# Substitutions in a nanobody against Atg8C

The target is autophagy-related protein 8 C (Atg8C) from Monocercomonoides exilis.

Target sequence: MGKESAFKSKMSFEARKNEVDKIRRKYPDRIPIICEKSEKSAIPEMSQKKFLVQESITVGEFLTIIRKNIKLNASESIFLFVDNTIPSTGSPLSVVYEDYKSKHPKDDGFLYLTYAGEATFGNL

Starting nanobody, numbered sequentially along the chain: QVQLQESGGGLVQAGGSLRLSCATSTHLSRHLVYAWFRQAPGKEREFVAVLDGSVDSTDYANSVKNRFTISRDNAKNTVYLQMNSLKPEDTAVYYCAATGVTGWEYRPENFLNWGQGTQVTVSS

A model of the two together, with the target as the first chain:
Amino acid sequence: MGKESAFKSKMSFEARKNEVDKIRRKYPDRIPIICEKSEKSAIPEMSQKKFLVQESITVGEFLTIIRKNIKLNASESIFLFVDNTIPSTGSPLSVVYEDYKSKHPKDDGFLYLTYAGEATFGNL
Amino acid sequence: QVQLQESGGGLVQAGGSLRLSCATSTHLSRHLVYAWFRQAPGKEREFVAVLDGSVDSTDYANSVKNRFTISRDNAKNTVYLQMNSLKPEDTAVYYCAATGVTGWEYRPENFLNWGQGTQVTVSS
Repeated sequence: MGKESAFKSKMSFEARKNEVDKIRRKYPDRIPIICEKSEKSAIPEMSQKKFLVQESITVGEFLTIIRKNIKLNASESIFLFVDNTIPSTGSPLSVVYEDYKSKHPKDDGFLYLTYAGEATFGNL
Repeated sequence: QVQLQESGGGLVQAGGSLRLSCATSTHLSRHLVYAWFRQAPGKEREFVAVLDGSVDSTDYANSVKNRFTISRDNAKNTVYLQMNSLKPEDTAVYYCAATGVTGWEYRPENFLNWGQGTQVTVSS
């Protein structure tokens, strides 16, 4: 049983799927994304979680947007997760999205991303 | 990587008109959103107008609706802001911006590429 996003908890599957279907009809070359803070991370939460992203935007470029939205100190790192994996920063989000859909064929059509700050735990 | 350069600002009497231009370093893309923002002294940068290339649609801040028109000329790789019936409240530095990442709102934090701005001063 995987962790459910806060967005999924607040909207029914049918409502989420209908929204994706409408968005994809209007913007067929854009990726609908839900990006949420990891529950366990102490970094600031973004005020927006829904994004429409042009196909060629890379993971690294999207991270730049996240940093601008949460105003992190220069020394602080953030990481982006798809499921429990950190995608390559050079990967286009279109590639990430197609891989995600192949692994989640019965989901609503959103790409679900999680961001988290650098782990600050000391030595193990 | 698109570079943006604004021009056409200046001093104008209230009730007058100006046309701002935003020259781009690449062909105008149907996959990008082009927008104008403005910033008056001591205020935050605010949305003025947007042209969404993928659906060829426009939208405007309420304060400029019916007075300003955003448009484009693909042959010249240029986005325009026609400003009519100018008011002293329109005095600001006007910025052109472009992005492949949006939310459901046009927030400055989601724009990756910015011009350096052009000053518009409306005297009473």

All structures here are computer models, and the effects on binding are predicted from them rather than measured.

1. L32D, in CDR1, is predicted to strengthen binding. Leu32 only grazes the target's Arg30, whereas Asp32 forms a salt bridge with it, and this pairing of charges probably explains the gain. Nearby, the binder's own Arg30 trades its salt bridge with target Asp29 for one with Glu61 and rests against Ser56, while binder His31 leaves target Gln54. This mutant becomes the parent.

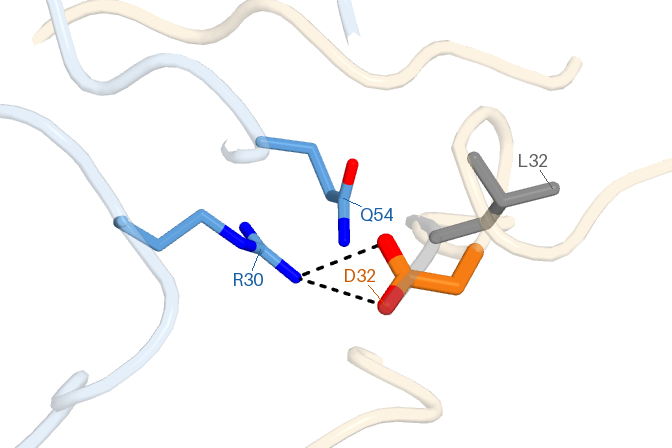
L32D beside target Arg30 and Gln54, with the old side chain in gray, the new one in orange and target residues in blue. Dashes in these pictures mark polar contacts in a single prediction; some don't hold up in repeat predictions, and the text doesn't count them.

2. With S54E in CDR2 and R107S in CDR3, computed binding goes down. Glu54 turns the serine's hydrogen bond to target Arg30 into a salt bridge, but it lies close to the like charge of target Asp29, and binder Asp32 loses its own bridge to that arginine. Ser107 gives up a hydrogen bond to target Ser47 and scarcely reaches Gln48. Either substitution could be responsible, and neither is kept.

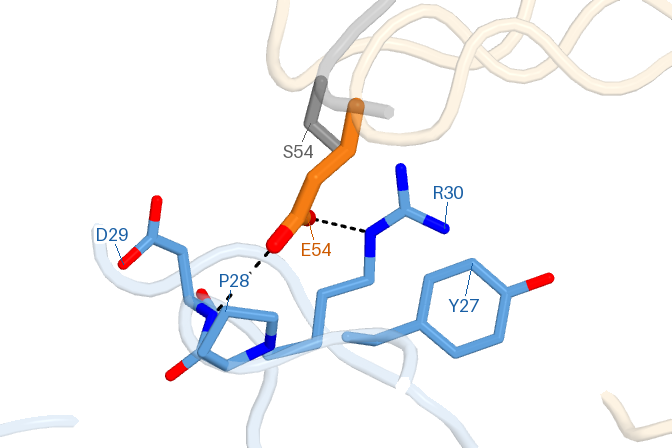
S54E with target Tyr27, Pro28, Asp29 and Arg30.

3. The CDR3 mutant N110W underperforms the parent in silico. Asn110 hydrogen-bonds to target Gln48 and Asn69; tryptophan instead lies against those residues, Phe51 and Ile65. Binder Arg107 and Glu109 also lose their packing against target Gln48 and Lys68, respectively. The added surface seems a poor exchange for the polar bonds and the neighbouring contacts.

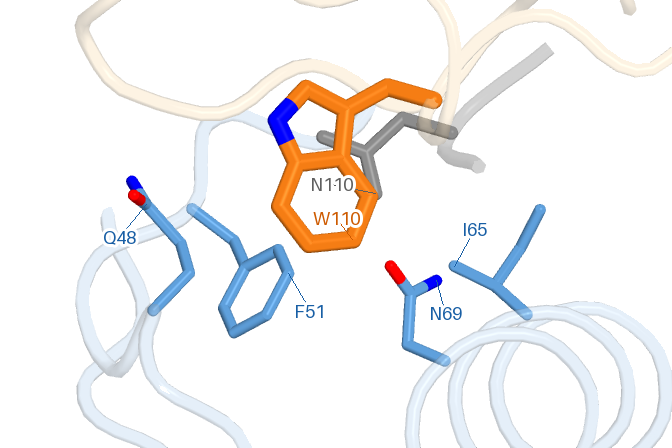
N110W among target Gln48, Phe51, Ile65 and Asn69.

4. Together, G53L and S54K in CDR2 are expected to enhance affinity. Lys54 exchanges the serine's hydrogen bond to target Arg30 for a salt bridge with target Asp29, while binder position 53 has no steady contact before or after. In CDR1, Arg30 leaves target Ser56 and Glu61, and both it and Asp32 gain backbone hydrogen bonds to target Gln54. A positive charge beside Asp29 is a plausible benefit, though the substitutions cannot be credited separately. Both pass into the new parent.

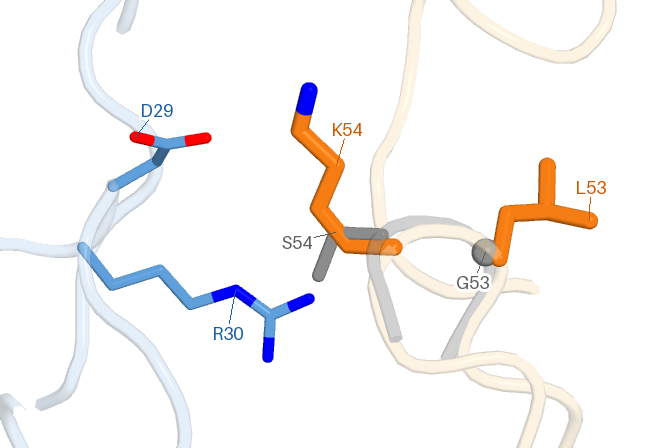
G53L and S54K with target Asp29 and Arg30.

5. The modelled interaction gets much weaker with G100N in CDR3. Asparagine keeps the glycine's main-chain hydrogen bond with target Gln54 and adds contact with Ile57, but binder Arg30 and Asp32 lose their backbone bonds to Gln54. A side chain here appears to interfere with the way CDR1 meets the same target residue.

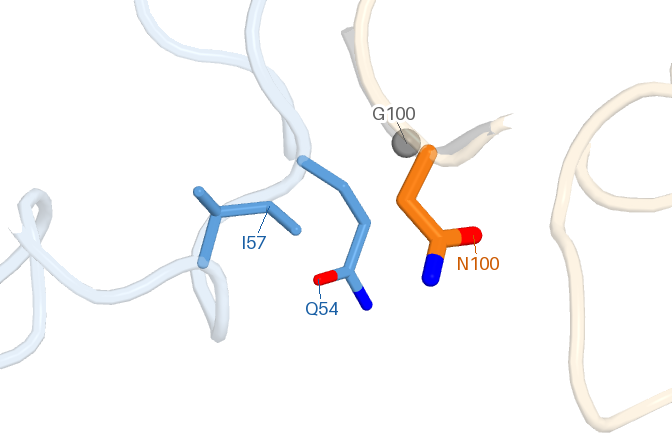
G100N next to target Gln54 and Ile57.

6. G100L, at the same position, is predicted to weaken binding. Leucine preserves the main-chain bond and touches target Gln54 and Ile57, yet the CDR1 backbone bonds to Gln54 disappear again, and binder Val101 loses contact with target Phe62. Since a polar and a nonpolar side chain cause a similar disturbance, glycine's small size is probably what suits this spot.

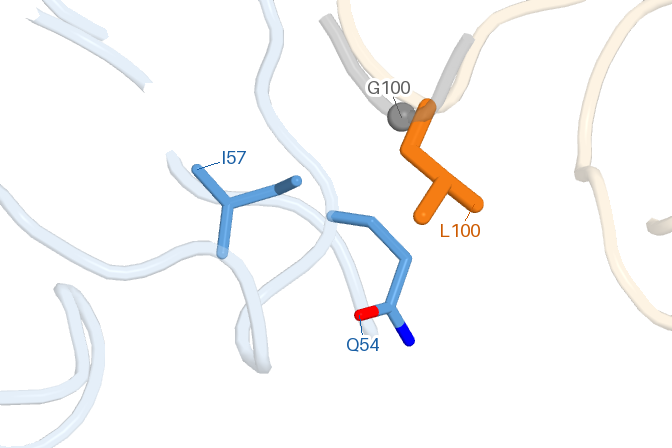
G100L next to target Gln54 and Ile57.

7. Computed binding goes down with V101A in CDR3. Val101 sits in a hydrophobic patch formed by target Val53, Ile57, Phe62 and Ile65, where a strand meets a helix. Alanine reaches only Val53, presumably leaving much of that nonpolar surface uncovered.

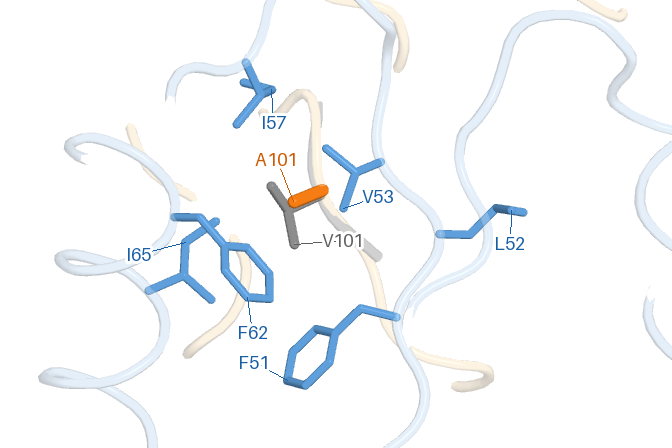
V101A with target Val53, Ile57, Phe62, Ile65 and their neighbours.

8. D52Q, in CDR2, is expected to reduce affinity. Asp52 forms a salt bridge with target Arg30, whereas glutamine offers that arginine a neutral hydrogen bond and leans against Tyr27. The other contacts are unchanged, which suggests that the negative charge is worth more than the extra packing.

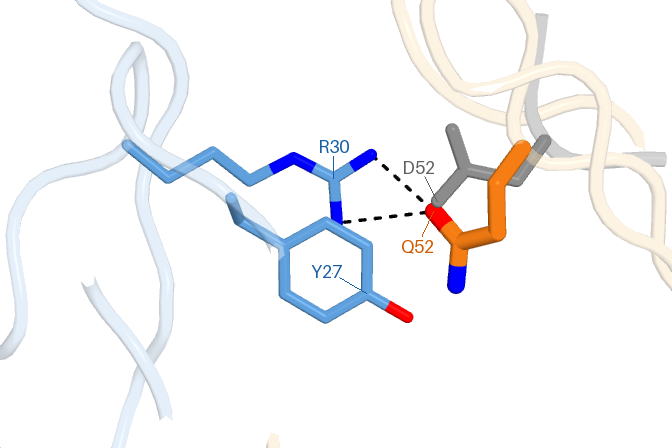
D52Q beside target Tyr27 and Arg30.

9. The N110A mutant underperforms by a wide margin in silico. In this parent Asn110 hydrogen-bonds to Asn69 on the target helix, while alanine only brushes Ile65 and Asn69. Both a larger and a smaller replacement have now lost that bond and fared worse, so a well-placed amide seems to be what matters.

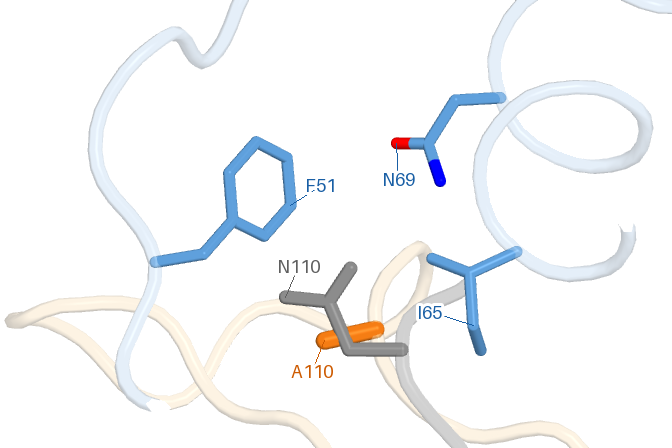
N110A with target Phe51, Ile65 and Asn69.

10. With E109Y in CDR3, the modelled interaction gets weaker. Tyrosine lies along target Lys68 and Asn69, as glutamate does, and gains a hydrogen bond to Ser47, but binder Arg107 loses its own bond to that serine. The likely net effect is one hydrogen bond swapped for another, at the price of a negative charge near the target's lysines.

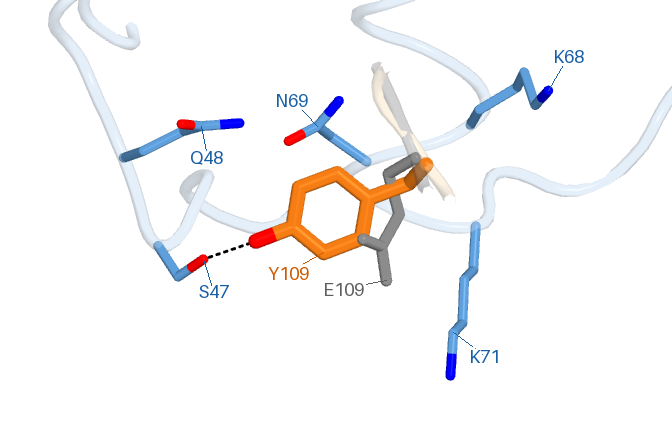
E109Y among target Ser47, Gln48, Lys68, Asn69 and Lys71.

11. V55F, in CDR2, is predicted to weaken binding greatly. Val55 rests against target Tyr27, and phenylalanine extends the contact to target Pro28 and Arg30. Some contacts appear elsewhere, but binder Arg30 loses its backbone bond to target Gln54 and binder Glu109 leaves target Lys68. Changes so far apart suggest that making room for the ring shifts the whole nanobody.

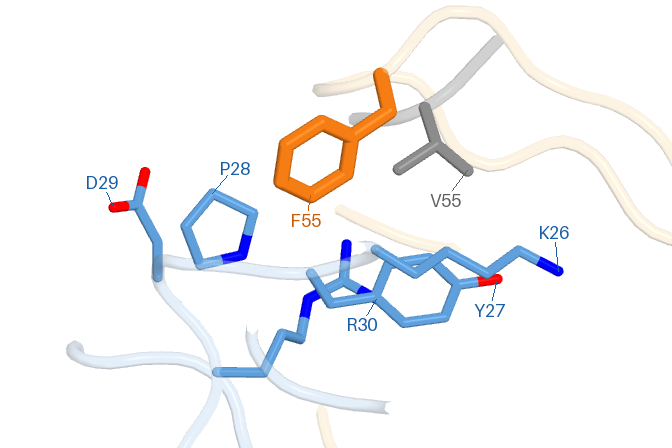
V55F with the target segment from Lys26 to Arg30.

12. When W104F and F111W are combined in CDR3, computed binding goes down. Phe104 still touches target Ile23 and Lys50 but lacks the tryptophan's hydrogen bond to Glu19 and its contact with Phe51. Binder position 111 keeps its backbone bond to target Lys68. The visible losses are at position 104, although a cost from the bulkier Trp111 cannot be excluded.

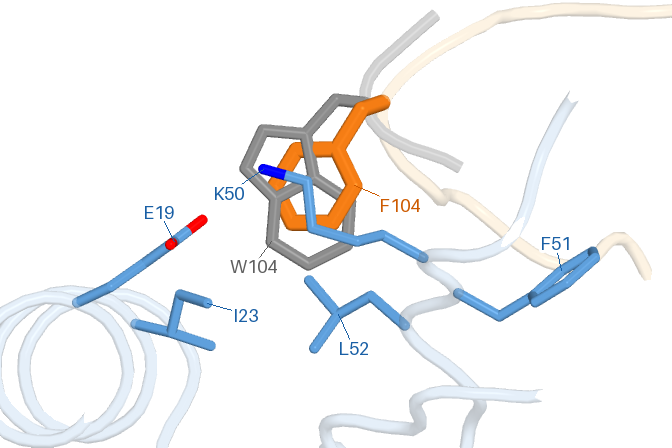
W104F with target Glu19, Ile23, Lys50, Phe51 and Leu52.

13. V101H is expected to reduce affinity sharply. Valine fits against target Val53, Ile57, Phe62 and Ile65, but the histidine cannot be placed reliably, so there are no new contacts to interpret. Taken with the alanine result, a reasonable inference is that this patch favors a nonpolar side chain of about valine's size.

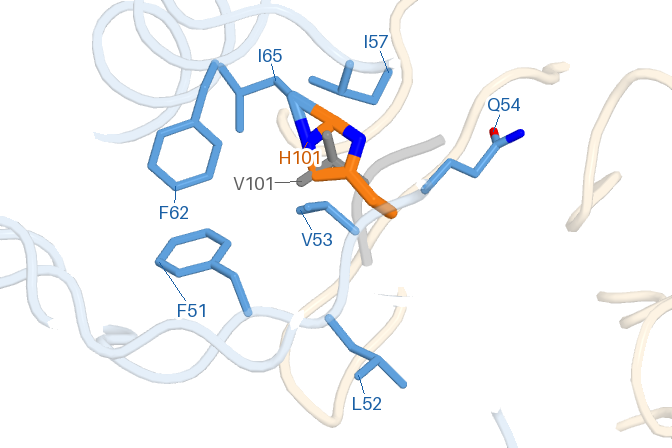
V101H with target Val53, Ile57, Phe62, Ile65 and nearby residues.

14. Pairing D32Y in CDR1 with V55L in CDR2 makes the modelled interaction much weaker. Tyr32 finds no lasting partner, giving up the aspartate's salt bridge with target Arg30 and backbone bond to Gln54; binder Arg30 loses its bond to Gln54 too. Leu55 keeps the contact with target Tyr27 and adds Pro28. The CDR1 losses look costly, but this mutant alone cannot apportion the effect.

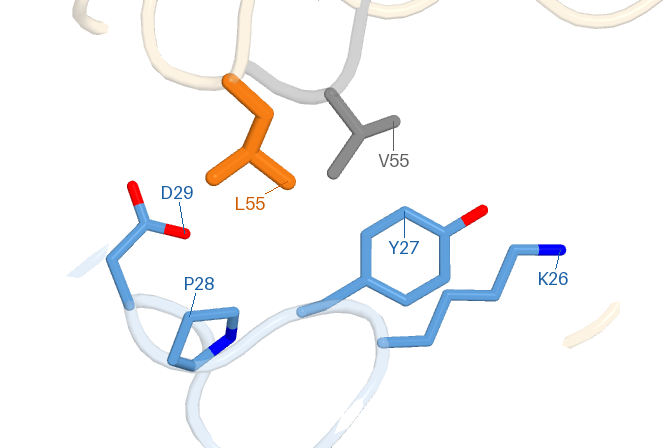
V55L beside target Lys26, Tyr27, Pro28 and Asp29.

15. In silico, the CDR3 mutant T102F underperforms the parent. Thr102 makes a main-chain hydrogen bond with Leu52 on the target strand. Phenylalanine keeps it and adds packing against target Arg30 and Leu52, with nothing lost elsewhere. The contacts do not explain this result.

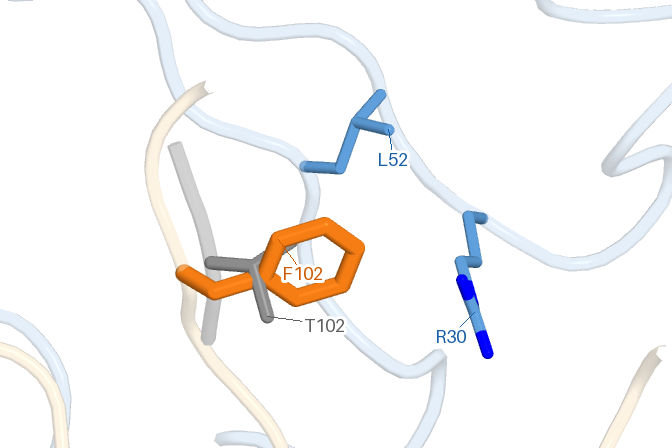
T102F with target Arg30 and Leu52.

16. D32Y on its own is predicted to weaken binding. Tyrosine merely skims target Gln54, and the salt bridge with target Arg30 goes, along with the CDR1 backbone bonds to Gln54. The drop is smaller than when V55L accompanies it on the same parent, suggesting that Leu55 adds a cost of its own, as the larger Phe55 does.

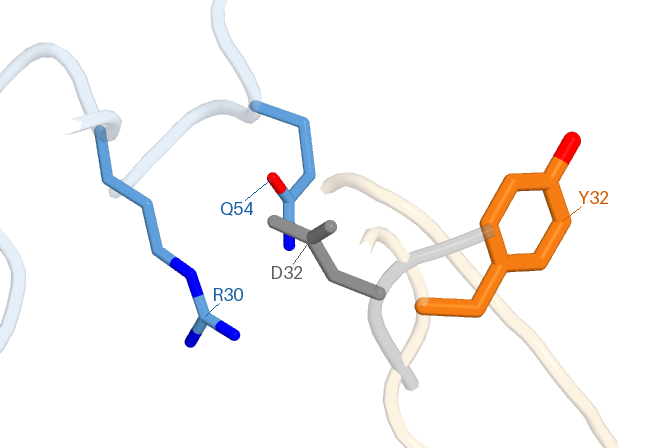
D32Y beside target Arg30 and Gln54.

17. With W104P in CDR3, computed binding goes up. Trp104 hydrogen-bonds to target Glu19 and lies against Ile23, Lys50 and Phe51; proline gives all of that up and touches only Gln48. The contacts do not account for the gain. Proline may hold the loop in a favorable shape, something the earlier phenylalanine would not offer, but that is conjecture. This mutant becomes the parent.

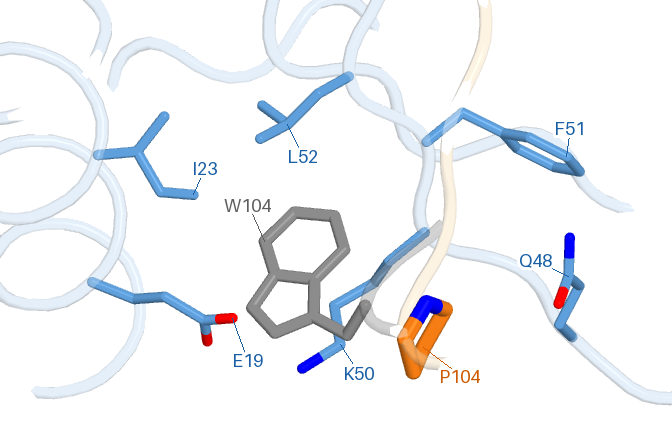
W104P with target Glu19, Ile23, Gln48, Lys50, Phe51 and Leu52.

18. Repeated on the Pro104 parent, D32Y is expected to reduce affinity substantially. Tyrosine again hardly reaches target Gln54, and both the bridge to target Arg30 and the CDR1 backbone bonds to Gln54 are lost. Binder His31 now touches Gln54, and Thr102 gains a hydrogen bond to the backbone of target Leu52, but these apparently cannot replace the aspartate's interactions. Asp32 stays.

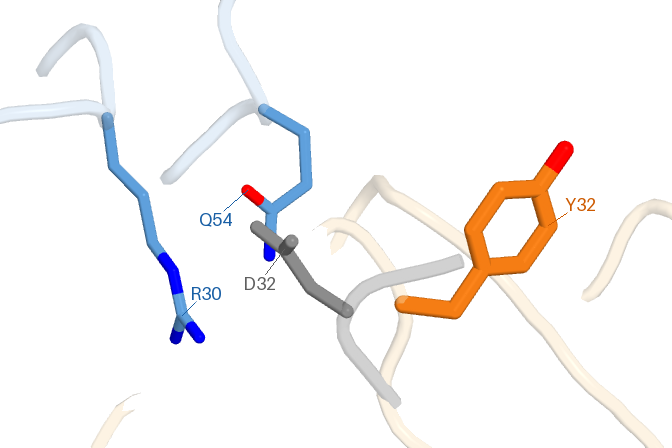
D32Y with target Arg30 and Gln54.

The best design carries L32D, G53L, S54K and W104P. It far outperforms the starting nanobody in silico, and its interface is predicted with confidence.

Final sequence: QVQLQESGGGLVQAGGSLRLSCATSTHLSRHDVYAWFRQAPGKEREFVAVLDLKVDSTDYANSVKNRFTISRDNAKNTVYLQMNSLKPEDTAVYYCAATGVTGPEYRPENFLNWGQGTQVTVSS

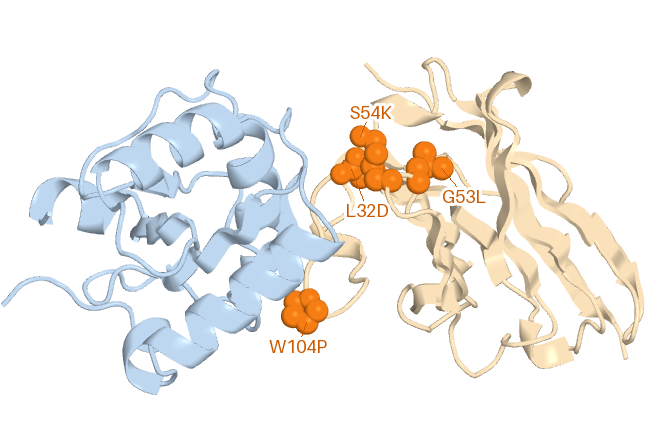
The whole final complex, with the target in pale blue, the binder in pale orange and the side chains that differ from the start as orange spheres.

Against this target, the predictions favor negative charge around its Arg30, supplied by binder Asp32 and Asp52. They also favor a close backbone fit, with binder Gly100 and Thr102 bonded to the main chain of target Gln54 and Leu52, and glycine apparently leaving room for CDR1 to reach Gln54 as well. Between them, a compact hydrophobic Val101 covers target Val53, Ile57, Phe62 and Ile65. Along the target helix, the preferred residues are Asn110, hydrogen-bonded to Asn69, and an acidic Glu109, which forms a salt bridge with nearby Lys71 in the final model.

At the edges, the models prefer a small Val55 against target Tyr27 and proline at binder position 104. Leu53 and Lys54 are favored as a pair, though neither holds a steady target contact in the final complex. The changes to avoid, on these predictions, are removing the aspartates or the Asn110 amide, making Val101 smaller or polar, and adding bulk at binder positions 55, 100, 102 or 110, where larger side chains touch more of the target yet lower computed binding.